# Mutating a minibinder against a DUF721 protein

The binder covers a mostly helical surface on a DUF721 domain-containing protein from Bacteroidota, where methionines, alanines and other nonpolar residues lie among polar and charged ones. All structures and outcomes here are computed, and none was measured in an experiment.

Target sequence: MAKRPNLRDMGDVMQQITGHLKDRPGFHLAACNQALHQLLGEGNHAGIRKVHLRDNTLVLYLKSDALRHELSMQKTHLLVAINESLDGVMTLEGVELK

Starting binder, 94 residues: DELSEEEKKELAEKFIKYFQFLMGLVLTLMEEVEKIPDGEEKEEIIELIRELLVIMKEFFPKIVKVVDDPPSEIMKMLRSETEEIEDTFLEKFQ

In silico complex, binder last:
């Protein structure tokens, strides 16, 4: 019911100004890493050993089984929150934890 | 039809988040690219950083004029921080 064109408009603006960067090596991976860093904070982000992007699936290699278990319990929330940060840049289809 | 003051405030808050995302991205890339050996890979990332900074410099005044004119102190601070980041980039990577 609420009128929300402004939030959609800003995402469209982001796509308009950054869209040509999709062809630059590393842009999408770097954006995913920044989104992870913002979402998880410094402490939990430090628990990620490596980040890899396979097509539109983000693969996280984690330093501990405890962190892997914790993130697996909130995997759907993680995917949704990352995609909110990537609005206008790209959209992930999934997150894998290894 | 026209943006209300509440709609402008919401856009400005969203813009700040997007802009801070780009700033963090640039800062992280600048830090990481120094670890890459000289070569084609390193130059590709430096060029990505350059393009991001161009986007931020061209994008910022256009959006602020629509959503936060005259600019708030937060918007002035973001502009100043972006200029400092660009100066650091030019000193390190030309």
């Amino acid at each position: 019911m609420a009128k929300r064109p402004n939030l959609r408009d800003m995402g469209d603006v982001m796509q308009q100004i950054t869209g040509h960067l999709k062809d630059r090596p590393g842009f999408h991976l770097a954006a995913c890493n920044q989104a992870l860093h913002q979402l998880l904070g410094e402490g939990n982000h430090a628990g990620i050993r490596k980040v890899h992007l396979r097509d539109n699936t983000l693969v996280l290699y984690l330093k501990s089984d405890a962190l892997r278990h914790e993130l697996s319990m909130q995997k759907t929330h993680l995917l949704v929150a990352i995609n909110e940060s990537l609005d206008g840049v790209m959209t992930l289809e999934g997150v894998e934890l290894k | 039809d026209e943006l209300s003051e509440e709609e402008k405030k919401e856009l400005a808050e969203k813009f700040i988040k997007y802009f801070q995302f780009l700033m963090g991205l640039v800062l992280t890339l600048m830090e990481e690219v120094e670890k890459i050996p000289d070569g084609e890979e390193k130059e590709e990332i430096i060029e990505l950083i350059r393009e991001l900074l161009v986007i931020m410099k061209e994008f910022f005044p256009k959006i602020v004029k629509v959503v936060d004119d005259p600019p708030s102190e937060i918007m002035k601070m973001l502009r100043s921080e972006t200029e400092e980041i660009e100066d650091t980039f030019l000193e390190k990577f030309q």

Initially, binder helix 1 covers target M10, M14 and the patch from A30 to A35, while helix 2 runs along target V13, I17, H20, L21, R24 and F27. Each round mutates the template, meaning the best binder so far, and is judged against it. Mutations carry forward only when they yield a new template.

## Round 1: D68->G

Problem: What happens when a loop aspartate loses its side chain?

Solution: D68->G is computed to be unfavorable. Neither residue keeps steady contact with the target, so the contacts offer no explanation. Glycine may make the loop too flexible.

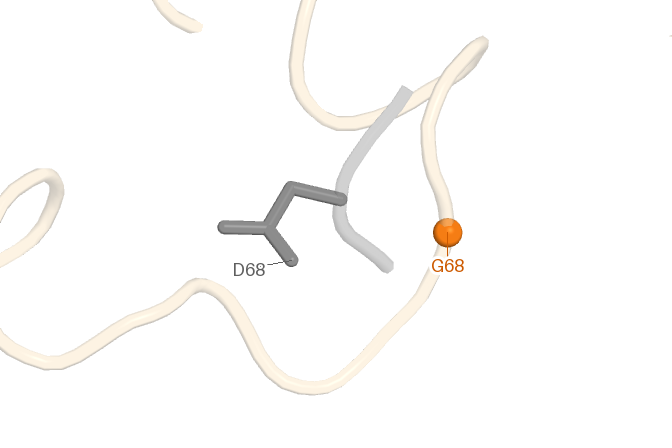
D68->G, with the old binder overlaid on the new pose; close-ups show old side chains in gray, new ones in orange and target residues in blue, though none is near enough here. Dashes in these pictures mark polar contacts in a single prediction; some don't hold up in repeat predictions, and the text doesn't count them.

## Round 2: Y18->K, E51->D, I55->A, F59->L

Problem: How does a lysine in helix 1 fare alongside three smaller side chains in helix 2?

Solution: Together, Y18->K, E51->D, I55->A and F59->L are superior by the score, giving a new template. K18 lies against target M10 and M14 as tyrosine did, but hydrogen-bonds to the backbone of target E84 and S85 instead of to D87. Lysine's hydrocarbon stem and charged tip plausibly suit this mixed site.

D51 keeps target L21 and the salt bridge to R24, losing the hydrogen bond to H20. A55 gives up target H20 and L21 but still meets I17, as does L59. Elsewhere, binder F21 reaches target Q38, binder K62 hydrogen-bonds to target Q16, and binder L11 leaves target M10. No single mutation can be credited.

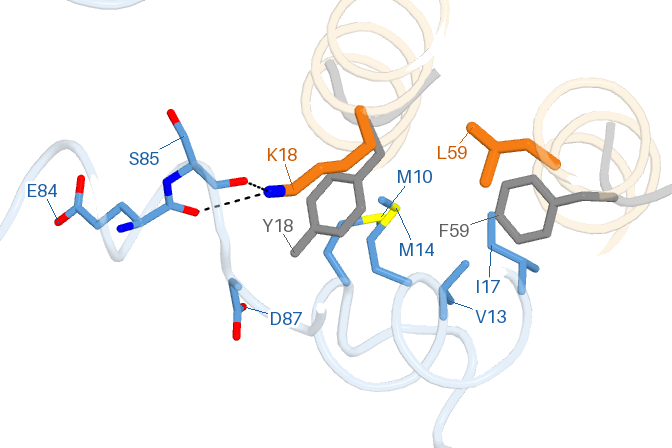
Y18->K and F59->L with target M10, M14, I17, E84, S85 and D87.

## Round 3: L25->Y

Problem: Does an aromatic ring suit position 25 in helix 1?

Solution: L25->Y is far inferior by the score. Leucine rests against target A30 and Q34, whereas the mutant cannot be placed reliably, leaving its contacts unknown. A rigid, polar-tipped ring may fit this patch poorly.

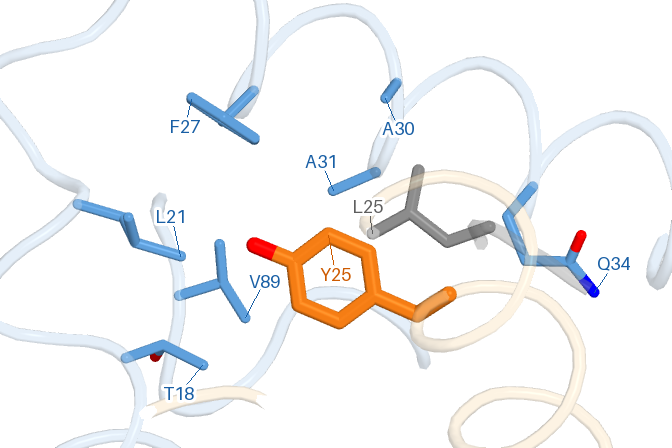
L25->Y with target F27, A30, A31 and Q34.

## Round 4: L25->M

Problem: What does methionine do at the same position?

Solution: L25->M is computed to be favorable and joins the template. M25 retains target A30 and Q34 and adds F27 and A31, although binder F21 loses target Q38 and binder L48 loses target L21. The flexible, unbranched chain probably follows this surface more closely than leucine or tyrosine can.

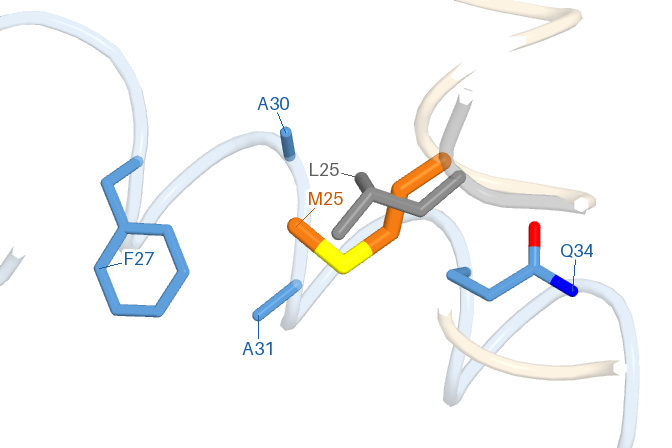
L25->M with target F27, A30, A31 and Q34.

## Round 5: L48->H

Problem: How does histidine compare with leucine at position 48 in helix 2?

Solution: L48->H is computed to be strongly unfavorable. Its contacts move from target G26 and F27 to L21 and R24, and binder L52 also loses target F27. A polar ring seems a poor substitute for nonpolar packing there.

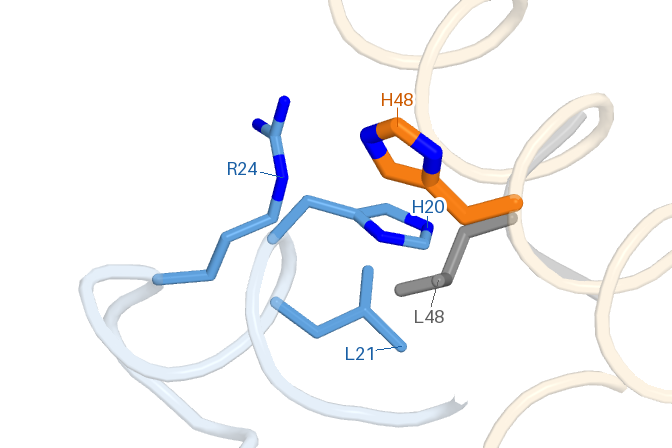
L48->H with target H20, L21 and R24, the old binder overlaid on the new pose.

## Round 6: L3->Q, I45->N, L59->V, V66->L

Problem: What follows from changing one loop residue and three in helix 2?

Solution: By the score, L3->Q, I45->N, L59->V and V66->L are together far inferior. Q3 leaves target R8 and only grazes P5 and N6. N45 loses a faint contact with target P25, while V59 retains target I17. L66 trades packing against target L7 and R8 for a brush with N6. Poorer coverage of the target's N-terminal loop may matter, but the mutations are not separated here.

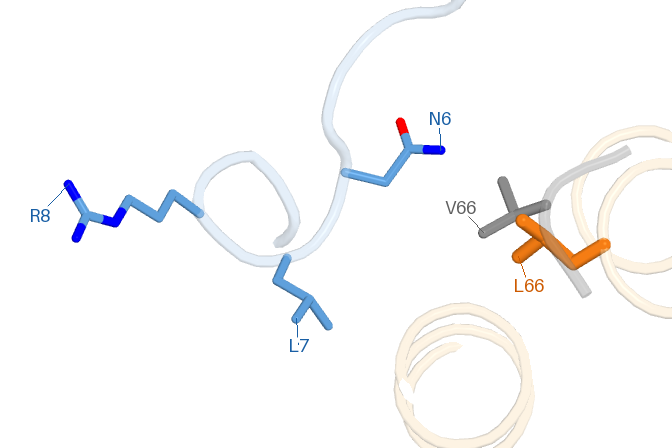
V66->L with target N6, L7 and R8.

## Round 7: E10->Q

Problem: Does the charge at position 10 in helix 1 matter?

Solution: E10->Q is computed to be about neutral, so the template stays. Neither side chain steadily engages the target, consistent with a dispensable charge.

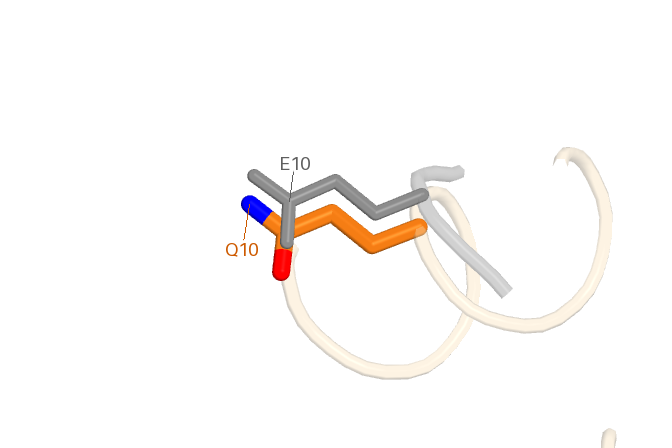
E10->Q, with no target residue near enough to draw.

## Round 8: K18->I

Problem: What if position 18 in helix 1 becomes purely aliphatic?

Solution: K18->I scores about level with the template and is not kept. Isoleucine loses the hydrogen bond to the target S85 backbone, retains target M10 and M14, and adds V13. Extra nonpolar contact may offset the missing bond.

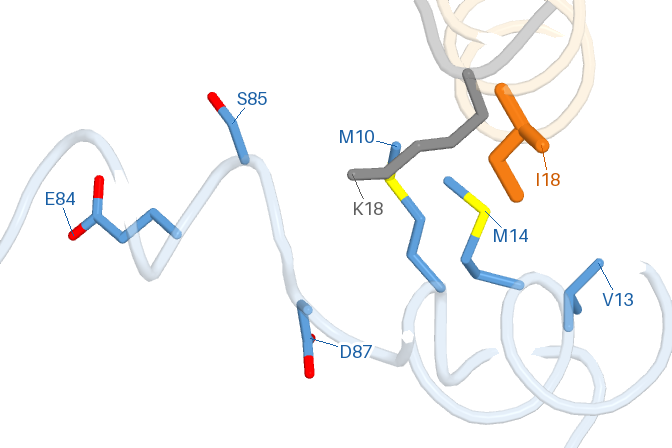
K18->I with target M10, V13, M14 and S85.

## Round 9: A55->P

Problem: How does helix 2 respond to proline?

Solution: A55->P is computed to be highly unfavorable. Both residues touch target I17, but binder D51 loses target L21 and binder L52 loses target F27. Proline lacks the backbone NH needed for helical hydrogen bonding, so it may distort the helix and displace these neighbors.

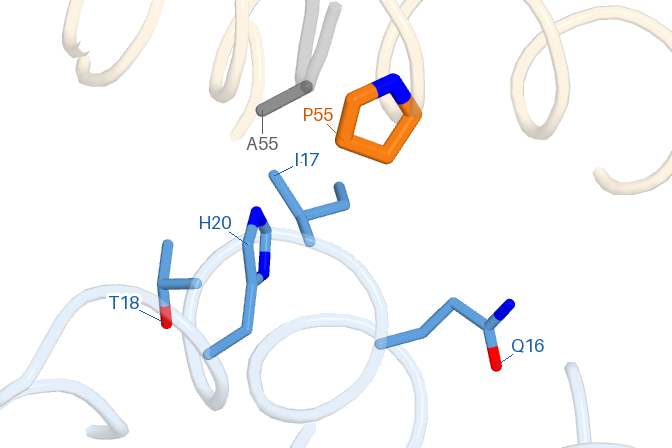
A55->P with target Q16, I17, T18 and H20.

## Round 10: K18->F

Problem: Is phenylalanine a match for position 18?

Solution: K18->F is inferior by the score. The ring keeps target M14 and reaches T18, but loses M10 and the S85 backbone bond. Binder D1, L3 and L11 also leave target R8. Unlike isoleucine, the ring apparently fails to compensate for the polar contact it removes.

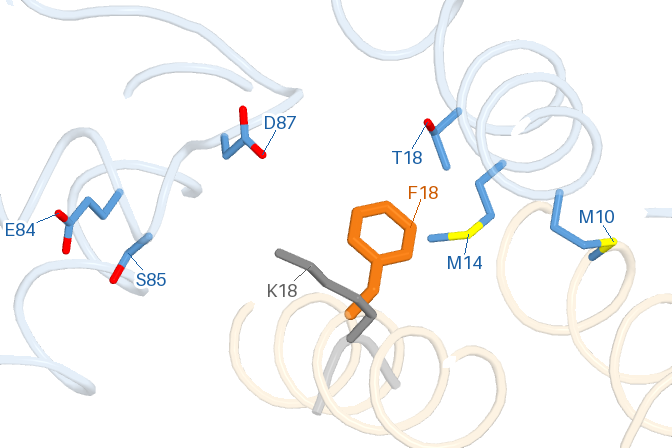
K18->F with target M10, M14, T18 and S85.

## Round 11: E47->Q

Problem: What comes of neutralizing this helix 2 glutamate?

Solution: E47->Q leaves the score essentially unchanged, and E47 stays. Either residue only skims target R24, suggesting that this charge contributes little.

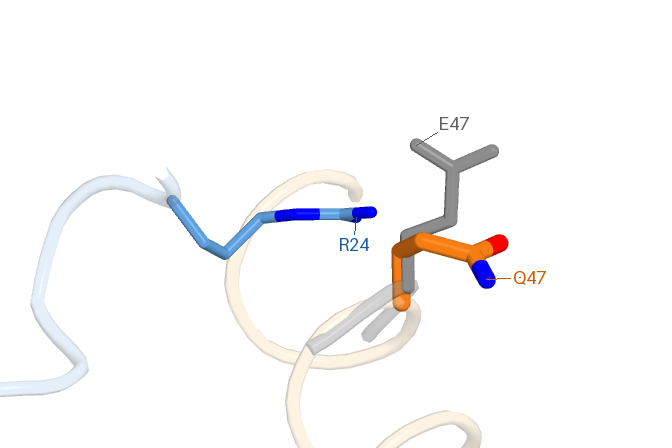
E47->Q with target R24.

## Round 12: F21->A

Problem: What happens when alanine replaces the ring at position 21 in helix 1?

Solution: F21->A is inferior by a wide margin in the score. Phenylalanine covers target A31, Q34 and A35, whereas alanine scarcely reaches Q34 and Q38. The target's small alanines probably leave room that takes a large side chain to fill.

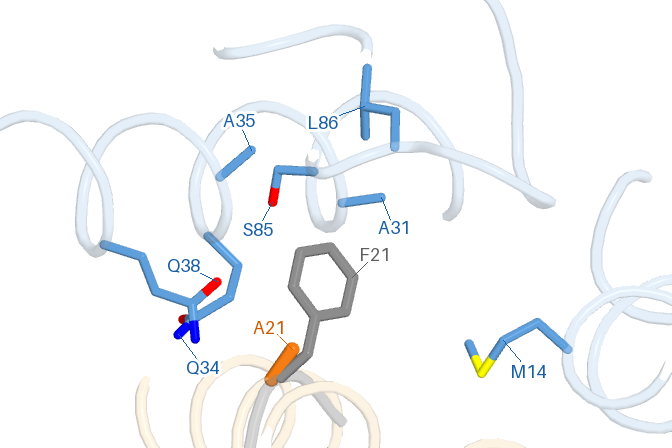
F21->A with target A31, Q34, A35 and Q38.

## Round 13: K17->N, F21->T, G24->H, E47->W

Problem: How do three polar substitutions in helix 1 combine with tryptophan in helix 2?

Solution: The combination of K17->N, F21->T, G24->H and E47->W is computed to be strongly unfavorable. H24 lies against and hydrogen-bonds to target Q34, which glycine only grazed, but T21 keeps just a trace of the ring's contact. Position 17 still has no steady partner, position 47 still skims target R24, and the binder shifts its pose. Losing F21 is a plausible cause given round 12, though the other mutations may contribute.

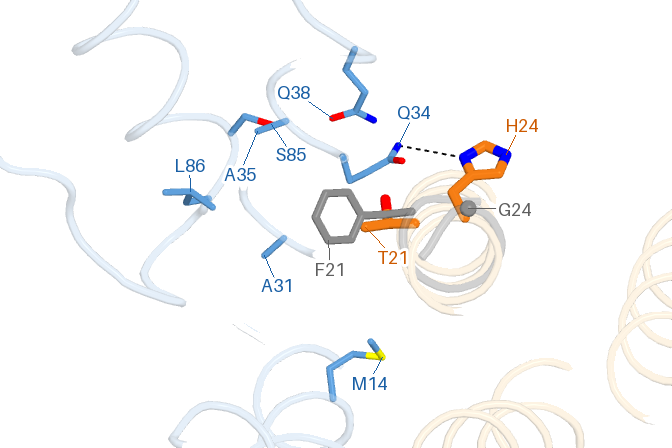
F21->T and G24->H with target A31, Q34, A35 and Q38.

## Round 14: F15->A

Problem: What happens when alanine replaces the ring at position 15 in helix 1?

Solution: F15->A is computed to make little difference and is not adopted. Alanine keeps target M10 but loses V13. Binder K62 picks up target V13, which may help make this ring dispensable.

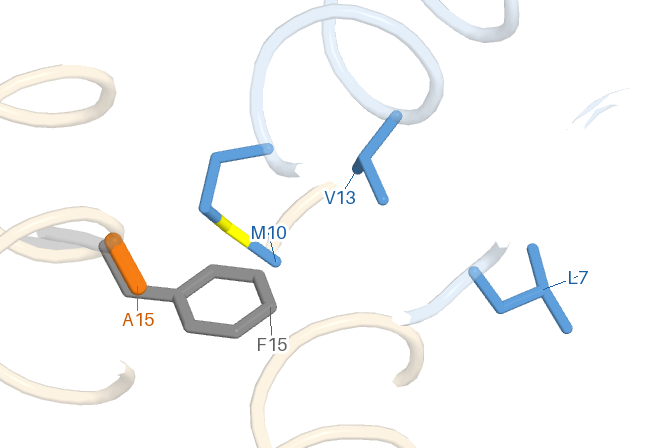
F15->A with target L7, M10 and V13.

## Round 15: L48->V

Problem: Does a shorter nonpolar side chain suit position 48?

Solution: The score rates L48->V far inferior. Valine meets target R24 in place of G26 and F27. Being nonpolar is apparently insufficient: valine has less reach than leucine, and its branching near the backbone suits helices less well.

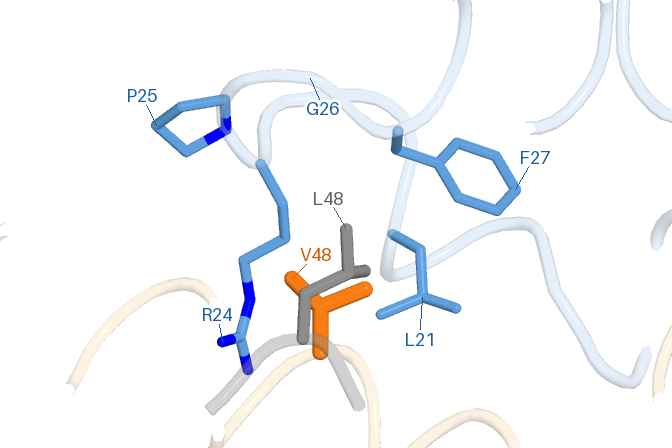
L48->V with target R24, G26 and F27.

## Round 16: L48->W

Problem: Does a larger side chain suit position 48?

Solution: L48->W is computed to be very unfavorable. Tryptophan touches target R24 and G26 but misses F27, while binder D51 loses target L21 and binder E58 loses target I17. Histidine and valine miss target F27 too, suggesting that leucine's shape is what fits.

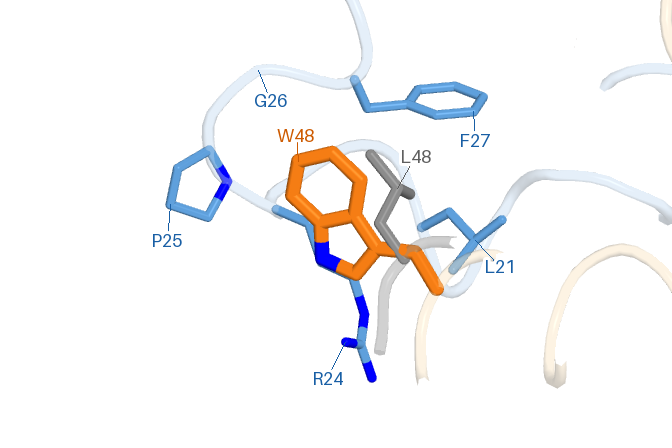
L48->W with target L21, R24, G26 and F27.

## Round 17: L3->Q

Problem: What does this N-terminal loop mutation do alone?

Solution: L3->Q roughly ties with the template, which is retained. Contact with target R8 becomes marginal, and binder D1 loses its backbone hydrogen bond to that arginine. These contacts seem to matter little, so the large drop in round 6 probably involves the other mutations.

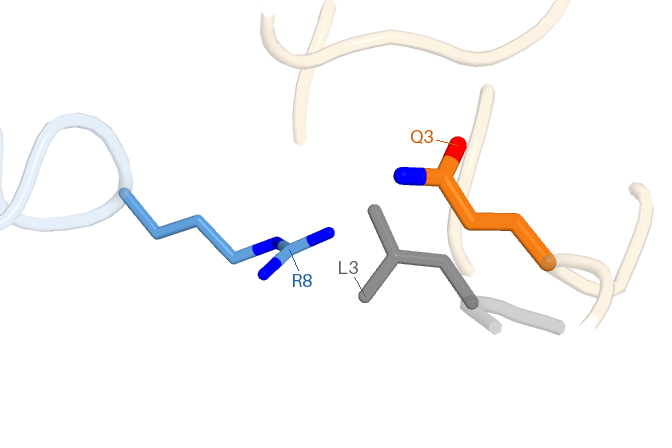
L3->Q with target R8.

## Round 18: L22->T, E47->D, L48->F, D51->E

Problem: What results from replacing a leucine in each interface helix and swapping two acids in helix 2?

Solution: As a set, L22->T, E47->D, L48->F and D51->E are far inferior by the score. In the template, L22 meets target M14, E47 grazes target R24, L48 covers target G26 and F27, and D51 engages target L21 and R24. The mutant has no trustworthy pose to compare. Earlier rounds cast suspicion on replacing L48, but its effect is not isolated.

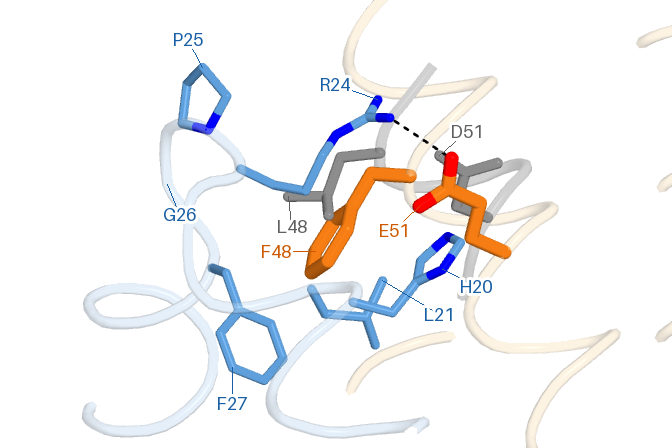
L48->F and D51->E with target H20, L21, R24, G26 and F27.

## Round 19: F15->K

Problem: How does a positive charge fare at position 15?

Solution: F15->K is computed to be unfavorable. Lysine keeps target M10 and loses V13, and binder D1, L3 and L11 leave target R8. Since alanine loses target V13 at no clear cost, the trouble may be placing a charge beside this nonpolar patch.

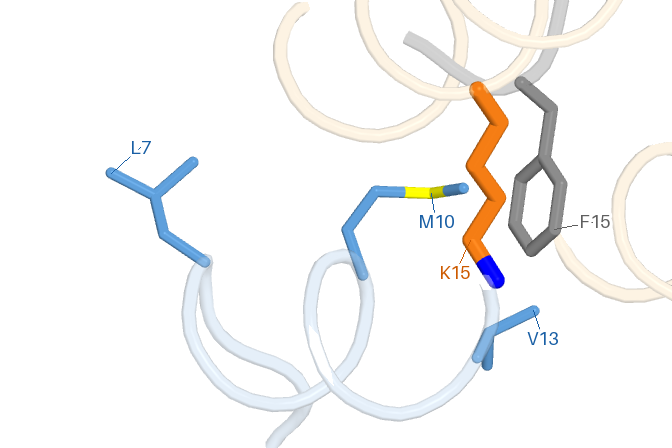
F15->K with target L7, M10 and V13.

## The resulting design

The best design is the round 4 template, carrying Y18->K, L25->M, E51->D, I55->A and F59->L. It is far superior to the start by the score, and its interface is predicted with confidence.

Final sequence: DELSEEEKKELAEKFIKKFQFLMGMVLTLMEEVEKIPDGEEKEEIIELIRDLLVAMKELFPKIVKVVDDPPSEIMKMLRSETEEIEDTFLEKFQ

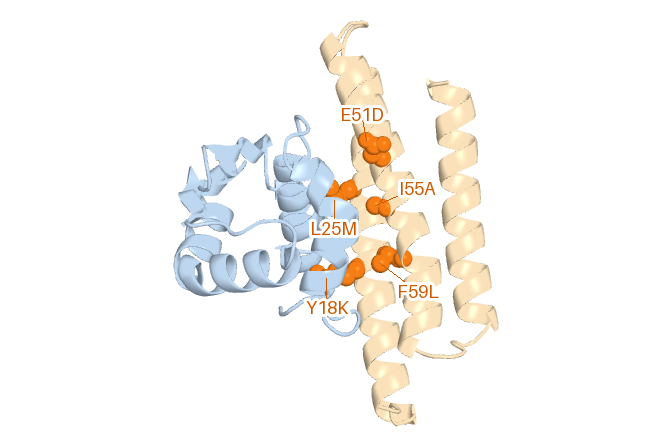
The final complex, with the target pale blue, the binder pale orange and side chains that differ from the start as orange spheres.

## What this target wants

On binder helix 1, the predictions favor a large nonpolar residue, F21, over target A31, Q34 and A35, beside a flexible M25 reaching target F27 and A30. Lysine or isoleucine suits position 18 against target M10 and M14. Position 15 accepts phenylalanine or alanine.

On helix 2, they favor leucine at 48 against target G26 and F27. The best design also pairs D51 with target R24 and sets A55 and L59 against target I17, though these mutations are supported only as a group with K18.

The predictions argue against shrinking binder F21, replacing L48, or introducing lysine at 15, phenylalanine at 18, tyrosine at 25, proline at 55 or glycine at 68. Overall, they favor intact helices whose nonpolar side chains match the target's surface in shape and reach.